# Designing a minibinder against the molybdopterin synthase sulfur carrier subunit

The target is the molybdopterin synthase sulfur carrier subunit of *Macrostomum lignano*.

Target sequence: MTAVSVKLRFFAKSKELVGCSEADIALDRDNFATGASLKDQICTLFPCLAQLNGCFVLSVNQEYVHPEDCDISVKSGDELAVIPPISGG

Starting binder: SPESDAYAEMIVELFKKLKNADQVEKVAELLKKYYKKKNEDAFTLKEIRYLINMAKKPSRKKSREFHKDQFKQVMDADELKKLVKEIEKIINQ

Structure prediction before any mutation:
């Protein structure tokens, strides 16, 4: 098991749900082969994000991560962001 | 609407033409005014700057659609058209 230490930022509604604007977290490198699995790991760490019903987008260093992406490069020191839709609807 | 989609696409393309951080900040302030006017004031200026910079990068079709959908959720075609012109003015300064 290889841990990757990242800064995770919570935009808009996700910030309200988690109760902070950012967190330093450890990701299990073996548990995110795809964009979808990376989102799953984040929701395991922050279960309240389930309220976004899978509608949030992730970025890694300001680059969009698609759920079906298979070539996810995340290194210690990277910045991730949880970005919900702008409309609360 | 096809009109809203076209204007939203133009906005994403205009973001790629922003030359420096000052222009990005001016566009972020402009977007925040539109969002605030519509009571969709969930993103801070810092978060809007992040989204603009994200959109500036070379991107896949699905990434562009995410950004376009964010604008279309808040603005109608007339507002998007006006926003296009305002961003063009910032670029030309």

Every structure here is computed, and every verdict on binding comes from those models rather than from measurement.

## 1. Positions 54 and 70

The first mutant has arginine in place of the binder's Met54, which lies against target Ser59, Gln62, Tyr64 and Ile83, and asparagine in place of Gln70, which touches target Pro85 and hydrogen-bonds to the Ile86 backbone. The predicted loss is large. No reliable bound arrangement emerges, so any explanation is tentative, but burying a charge at 54 may be costly.

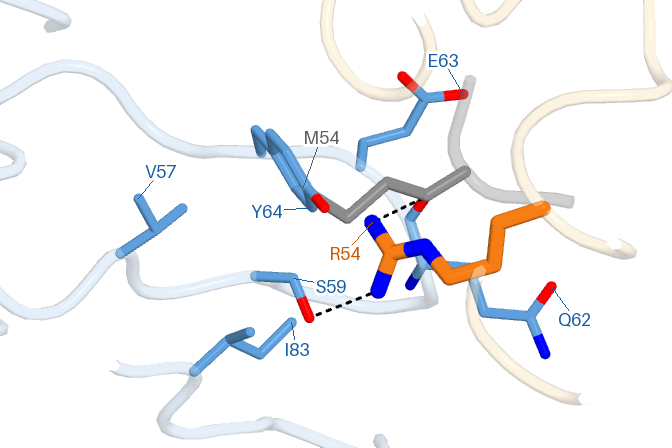
Arginine at binder position 54 near target Ser59, Gln62, Tyr64 and Ile83, with the old side chain gray, the new one orange and target residues blue. Here and below, any dashes link polar atoms that lie close in one sampled model; the text follows the consensus of the predictions, so the two can differ.

## 2. Positions 40 and 46

Isoleucine goes in place of Glu40, a loop residue grazing the target's Ile86 to Gly88, and aspartate in place of Lys46, on helix 3 near target Arg9. This is expected to enhance affinity. Ile40 rests on Ile86 and Asp46 forms a salt bridge with Arg9. Both added hydrophobic contact and turning repulsion into attraction could contribute. This mutant becomes the working design.

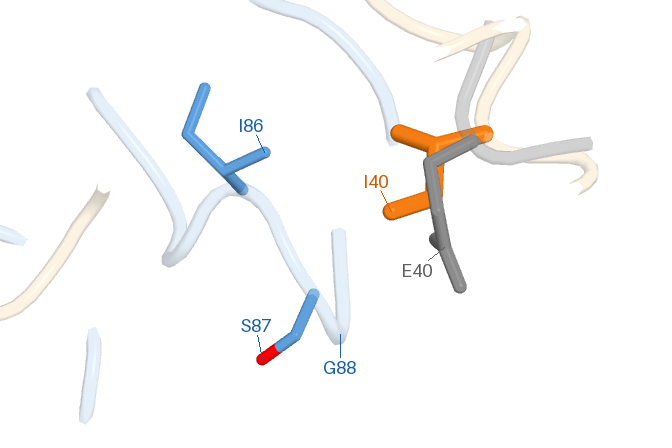
Isoleucine at position 40 beside target Ile86, Ser87 and Gly88.

## 3. Positions 47 and 50

Helix 3 takes glutamine in place of Glu47 and methionine in place of Tyr50. Both originals touch target Phe11. The glutamate also bonds to target Lys15 and the Ala12 backbone, the tyrosine to target Ser59 and the Gln62 backbone. The pair is predicted to weaken binding sharply. Both newcomers still reach Phe11, but those polar bonds vanish, suggesting that packing alone is insufficient.

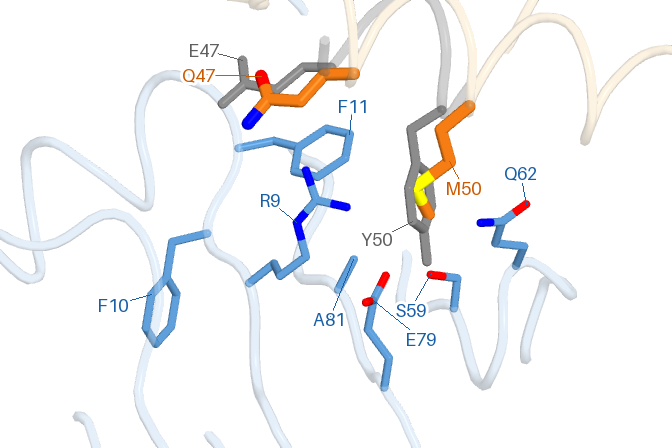
Gln47 and Met50 with target Arg9, Phe11, Ser59 and Gln62.

## 4. Positions 35 and 63

Here proline stands in place of Tyr35, which meets target Ile86, and leucine in place of Ser63, which meets target Tyr64. This is expected to hurt badly. Leu63 keeps its partner, whereas Pro35 has no lasting contact and, lacking a backbone NH, may disturb helix 2.

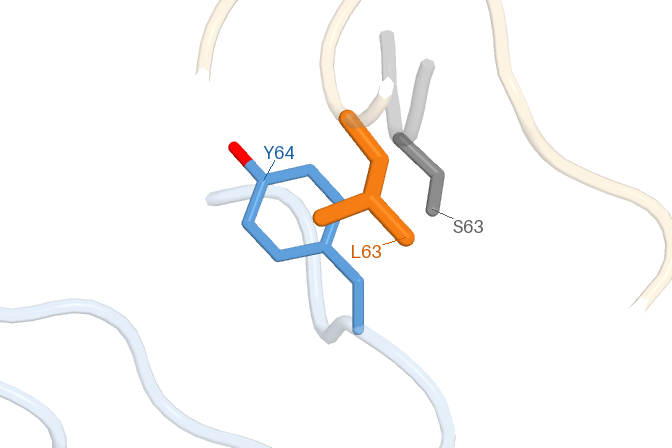
Leucine at position 63 beside target Tyr64.

## 5. Positions 50 and 70

Valine in place of Tyr50 alters the contact with target Phe11, Ser59 and Gln62, and tyrosine in place of Gln70 alters the one with target Ile86. The result is a predicted loss. Tyr70 finds the target's Pro84 backbone, but Val50 no longer reaches Ser59 or Ala81 and makes no hydrogen bonds, which may outweigh that.

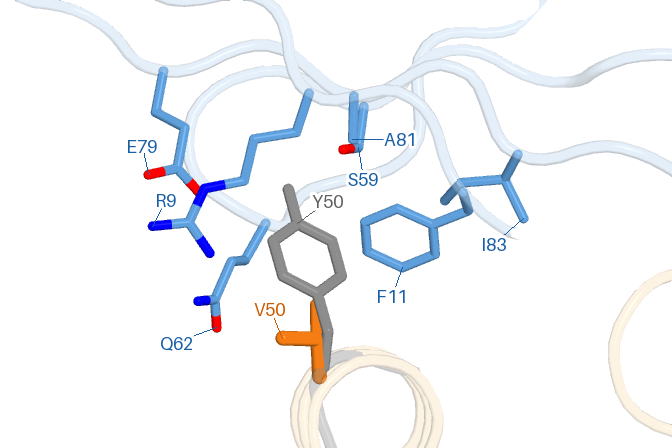
Valine at position 50 near target Phe11, Ser59, Gln62 and Ala81.

## 6. Positions 62 and 66

Helix 4 receives arginine in place of Lys62, which touches target His66, and methionine in place of Phe66, which covers target Val57 and Tyr64. Predicted affinity hardly moves. Arg62 pairs with target Glu68 and Asp69, and Met66 keeps the ring's partners, but the binder's Tyr50 and Gln70 each lose a hydrogen bond, so effects may cancel. The working design stays.

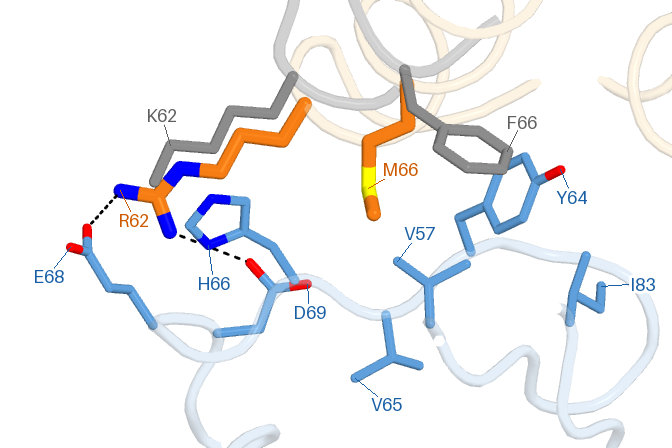
Arg62 and Met66 with target Val57, Tyr64, His66, Glu68 and Asp69.

## 7. Positions 51 and 60

This mutant has tryptophan in place of Leu51, which sits on target Ile83, and lysine in place of Arg60, which bonds to target Asp69 and the Tyr64 backbone. It is expected to reduce affinity greatly. Lys60 keeps only the salt bridge. Trp51 leaves Ile83 for Ile86, perhaps because it is too bulky for the leucine's space.

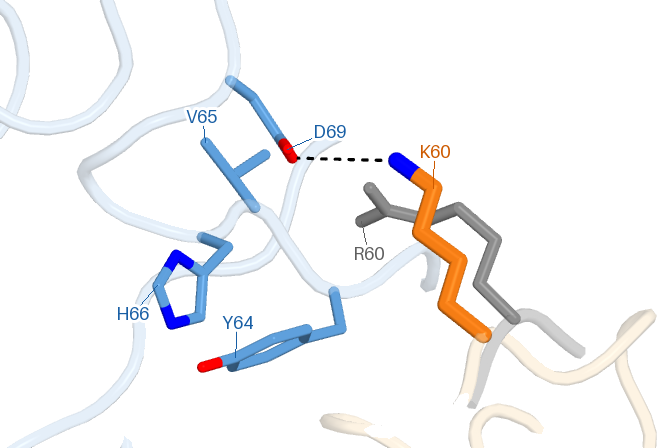
Lysine at position 60 near target Tyr64, His66 and Asp69.

## 8. Positions 50 and 60

Next come histidine in place of Tyr50, the ring over target Phe11 and Ser59, and serine in place of Arg60, the partner of target Asp69. Predicted binding is essentially unchanged, and neither is kept. His50 retains Phe11, Gln62 and the Ser59 hydrogen bond, so a polar ring seems adequate. Ser60 loses steady contact, which suggests Arg60 is dispensable and Trp51 was the previous mutant's problem.

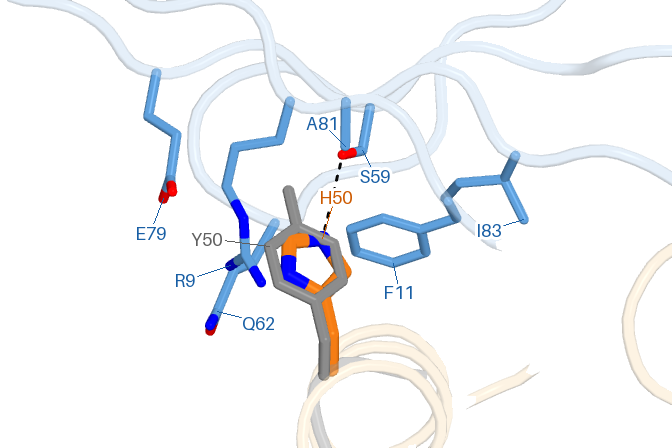
Histidine at position 50 near target Phe11, Ser59 and Gln62.

## 9. Positions 43 and 50

Methionine goes in place of Phe43, a loop residue nestled among target Phe11, Ala12 and Pro84 to Ile86. With it comes leucine in place of Tyr50, the hydrogen-bonding partner of target Ser59. A large predicted loss follows. Met43 holds only Ala12 and Ile86, and Leu50 makes no hydrogen bonds. Losing either ring could be responsible.

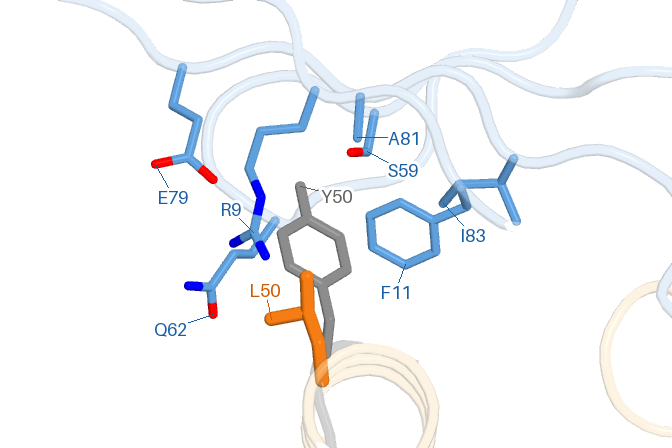
Leucine at position 50 near target Phe11, Ser59 and Gln62.

## 10. Positions 43 and 54

Serine in place of Phe43 changes the contact with target Phe11 and Pro84 to Ile86, while glutamine in place of Met54 changes that with target Tyr64 and Ile83. Together they are expected to hurt severely. Ser43 scarcely reaches the target, and Gln54 bonds to the target's Gln62 backbone but leaves Ile83. Lost hydrophobic burial is the likely cost.

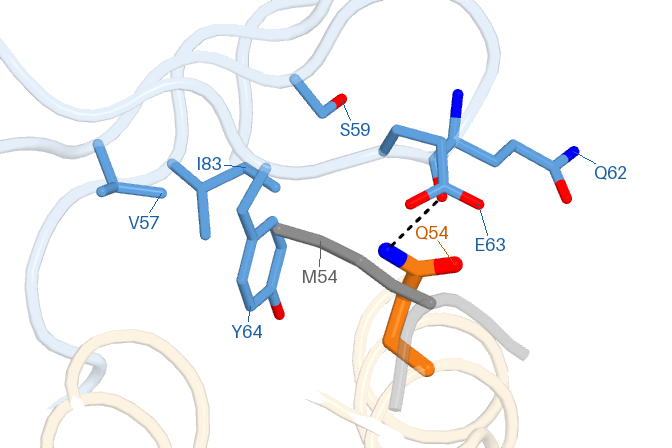
Glutamine at position 54 near target Gln62, Tyr64 and Ile83.

## 11. Positions 70 and 74

Two helix 4 residues touching target Ile86 change, with phenylalanine in place of Gln70 and isoleucine in place of Val74. This is predicted to weaken binding. Both still meet Ile86, but Phe70 cannot hydrogen-bond to its backbone and Ile74 loses target Ser87. Extra hydrophobic bulk apparently does not compensate.

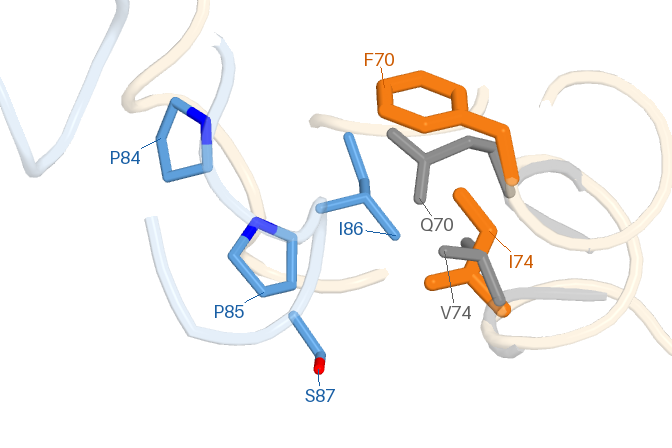
Phe70 and Ile74 beside target Pro84 to Ser87.

## 12. Positions 46 and 51

The mutant carries serine in place of Asp46, the partner of target Arg9, and arginine in place of Leu51, which rests on target Ile83. The predicted loss is steep. The salt bridge disappears, and Arg51 turns from Ile83 to the target's Pro84 backbone and Ile86. Both the lost ion pair and a charge in nonpolar surroundings may matter.

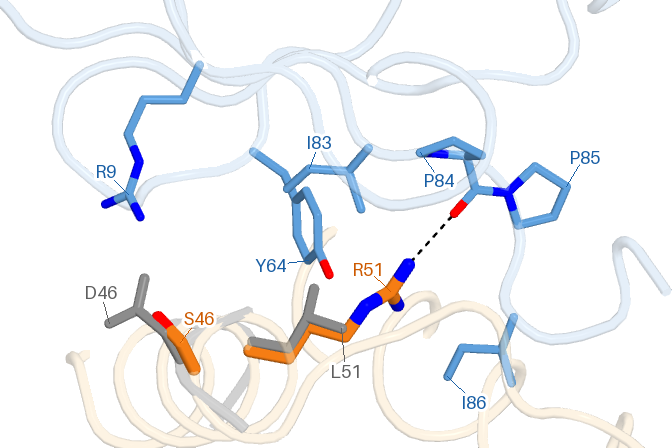
Ser46 and Arg51 with target Arg9, Ile83, Pro84 and Ile86.

## 13. Positions 43 and 62

Tyrosine goes in place of Phe43, between target Phe11 and Ile86, and arginine in place of Lys62, against target His66. Little change in affinity is expected, and the working design stands. Tyr43 gives up Phe11 but hydrogen-bonds to the target's Pro84 and Ile86 backbones, seemingly an even trade. Arg62 again reaches target Glu68 and Asp69 without evident benefit.

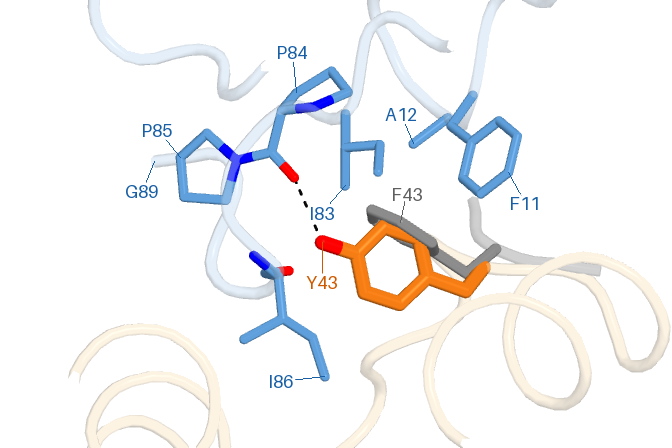
Tyrosine at position 43 among target Phe11, Ala12, Pro84 and Ile86.

## 14. Positions 43 and 50

Tyrosine in place of Phe43, beside target Ile86, now accompanies alanine in place of Tyr50, which spans target Phe11, Ser59, Gln62 and Ala81. This is expected to reduce affinity substantially. Tyr43 makes the same backbone bonds as before, while Ala50 touches only Phe11. Since Tyr43 was just tolerated, the alanine is the likely cause.

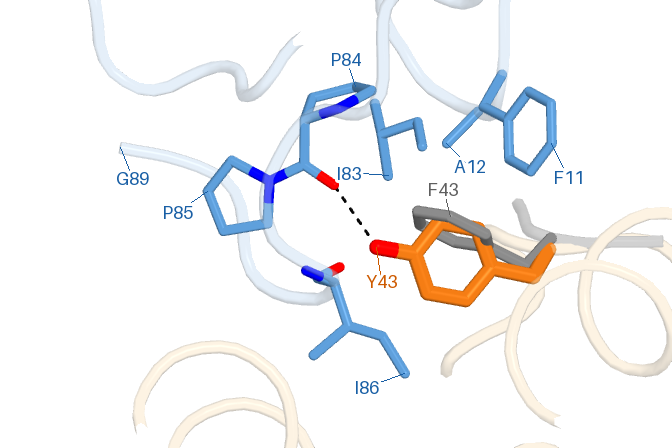
Tyrosine at position 43 near target Ala12, Pro84 and Ile86.

## 15. Positions 47 and 74

Aspartate goes in place of Glu47, the partner of target Lys15 and Ala12, and isoleucine in place of Val74, against target Ile86 and Ser87. The combination is expected to hurt. The contacts explain this poorly, since both keep their partners and Asp47 adds a salt bridge to target Arg9. The binder's Tyr50 does lose its bond to target Ser59.

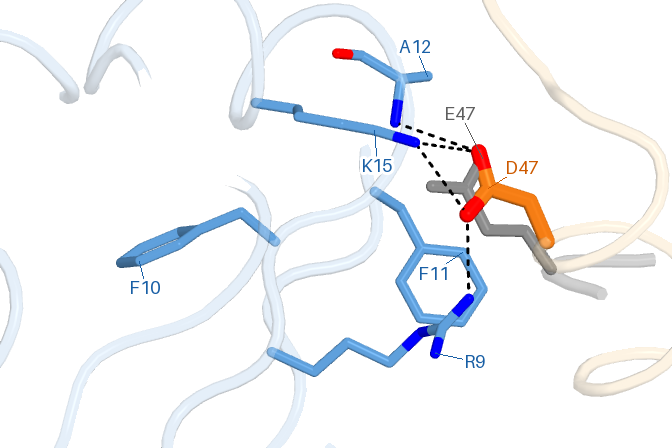
Aspartate at position 47 near target Arg9, Phe11, Ala12 and Lys15.

## 16. Positions 63 and 66

Helix 4 takes alanine in place of Ser63, which touches target Tyr64, and tryptophan in place of Phe66, which covers target Val57 and Tyr64. This brings a predicted gain. Trp66 keeps both partners and extends to target Ile83, probably burying more surface, while Ala63 stays on Tyr64 and may steady the helix. Both enter the working design.

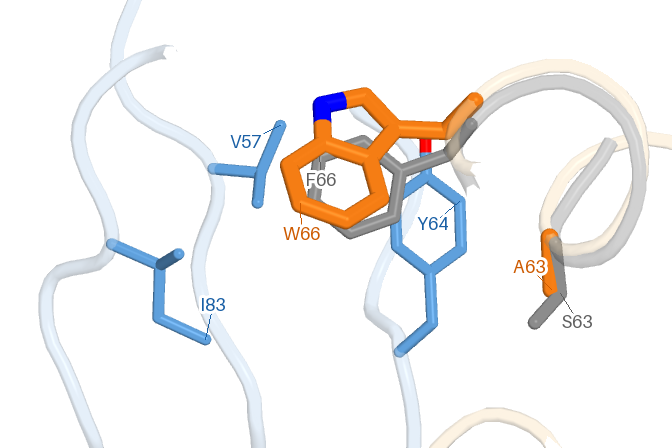
Ala63 and Trp66 against target Val57, Tyr64 and Ile83.

## 17. Positions 35 and 47

Here we have phenylalanine in place of Tyr35, which touches target Ile86, and lysine in place of Glu47, which bonds to target Lys15 and Ala12. Binding is predicted to weaken greatly. Phe35 loses steady contact, and Lys47 trades both bonds for one to the target's Pro84 backbone. The binder's Phe43 also leaves target Phe11 and Ala12. Charge reversal near Lys15 is a plausible cause.

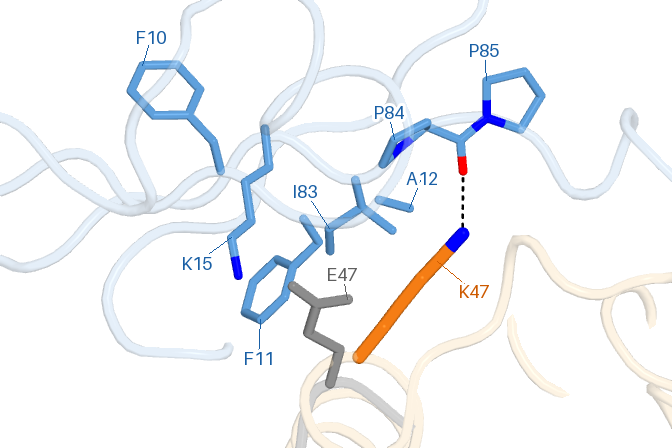
Lysine at position 47 near target Phe11, Ala12, Lys15 and Pro84.

## 18. Positions 47 and 62

Tyrosine goes in place of Glu47 and tryptophan in place of Lys62, residues that form salt bridges with target Lys15 and Glu68 respectively. The outcome is a large predicted loss. Both rings pack broadly, but the salt bridges go, and the binder's Phe43 loses target Phe11, Pro84 and Pro85. Tyr47 may be crowding it out.

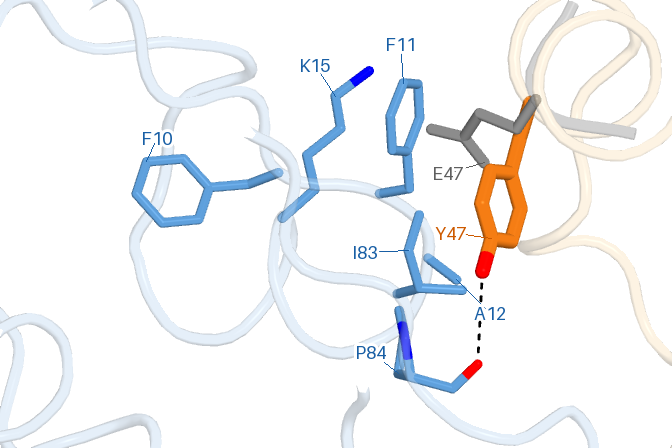
Tyrosine at position 47 near target Phe11, Ala12, Lys15, Ile83 and Pro84.

## The resulting design

The best design is mutant 16, which carries Ile40, Asp46, Ala63 and Trp66. Its interface is modelled with confidence, and it is expected to bind far more strongly than the starting binder.

Final sequence: SPESDAYAEMIVELFKKLKNADQVEKVAELLKKYYKKKNIDAFTLDEIRYLINMAKKPSRKKAREWHKDQFKQVMDADELKKLVKEIEKIINQ

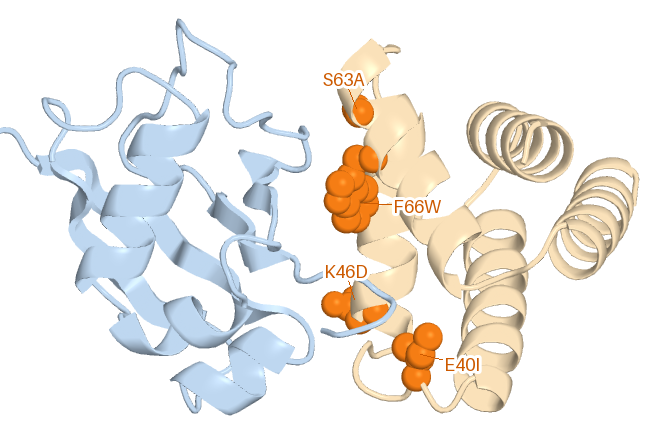
The whole final complex, with the target pale blue, the binder pale orange and side chains that differ from the start as orange spheres.

## What this target wants

Because the replacements came in pairs, preferences at single positions remain inferences.

The predictions favor hydrophobic cover for the target's Phe11, Val57, Tyr64 and Ile83 to Ile86. On the binder, that means phenylalanine or tyrosine at 43, leucine at 51, methionine at 54 and a large nonpolar side chain at 66, best as tryptophan with alanine at 63. Ile40, Tyr35 and Val74 gather around target Ile86.

They also favor well-placed polar groups: acids at binder positions 46 and 47 for target Arg9 and Lys15, preferably glutamate at 47; a hydrogen-bonding ring, tyrosine or histidine, at 50 near target Ser59; and glutamine at 70 for the target's Ile86 backbone. The salt bridges from binder positions 60 and 62 appear less important.

The models argue against removing the charge at 47, nonaromatic residues at 43 or 50, polar or charged residues at 51 or 54, tryptophan at 51 and proline in helix 2. Added bulk is expected to help only where it extends the packing without sacrificing these anchors.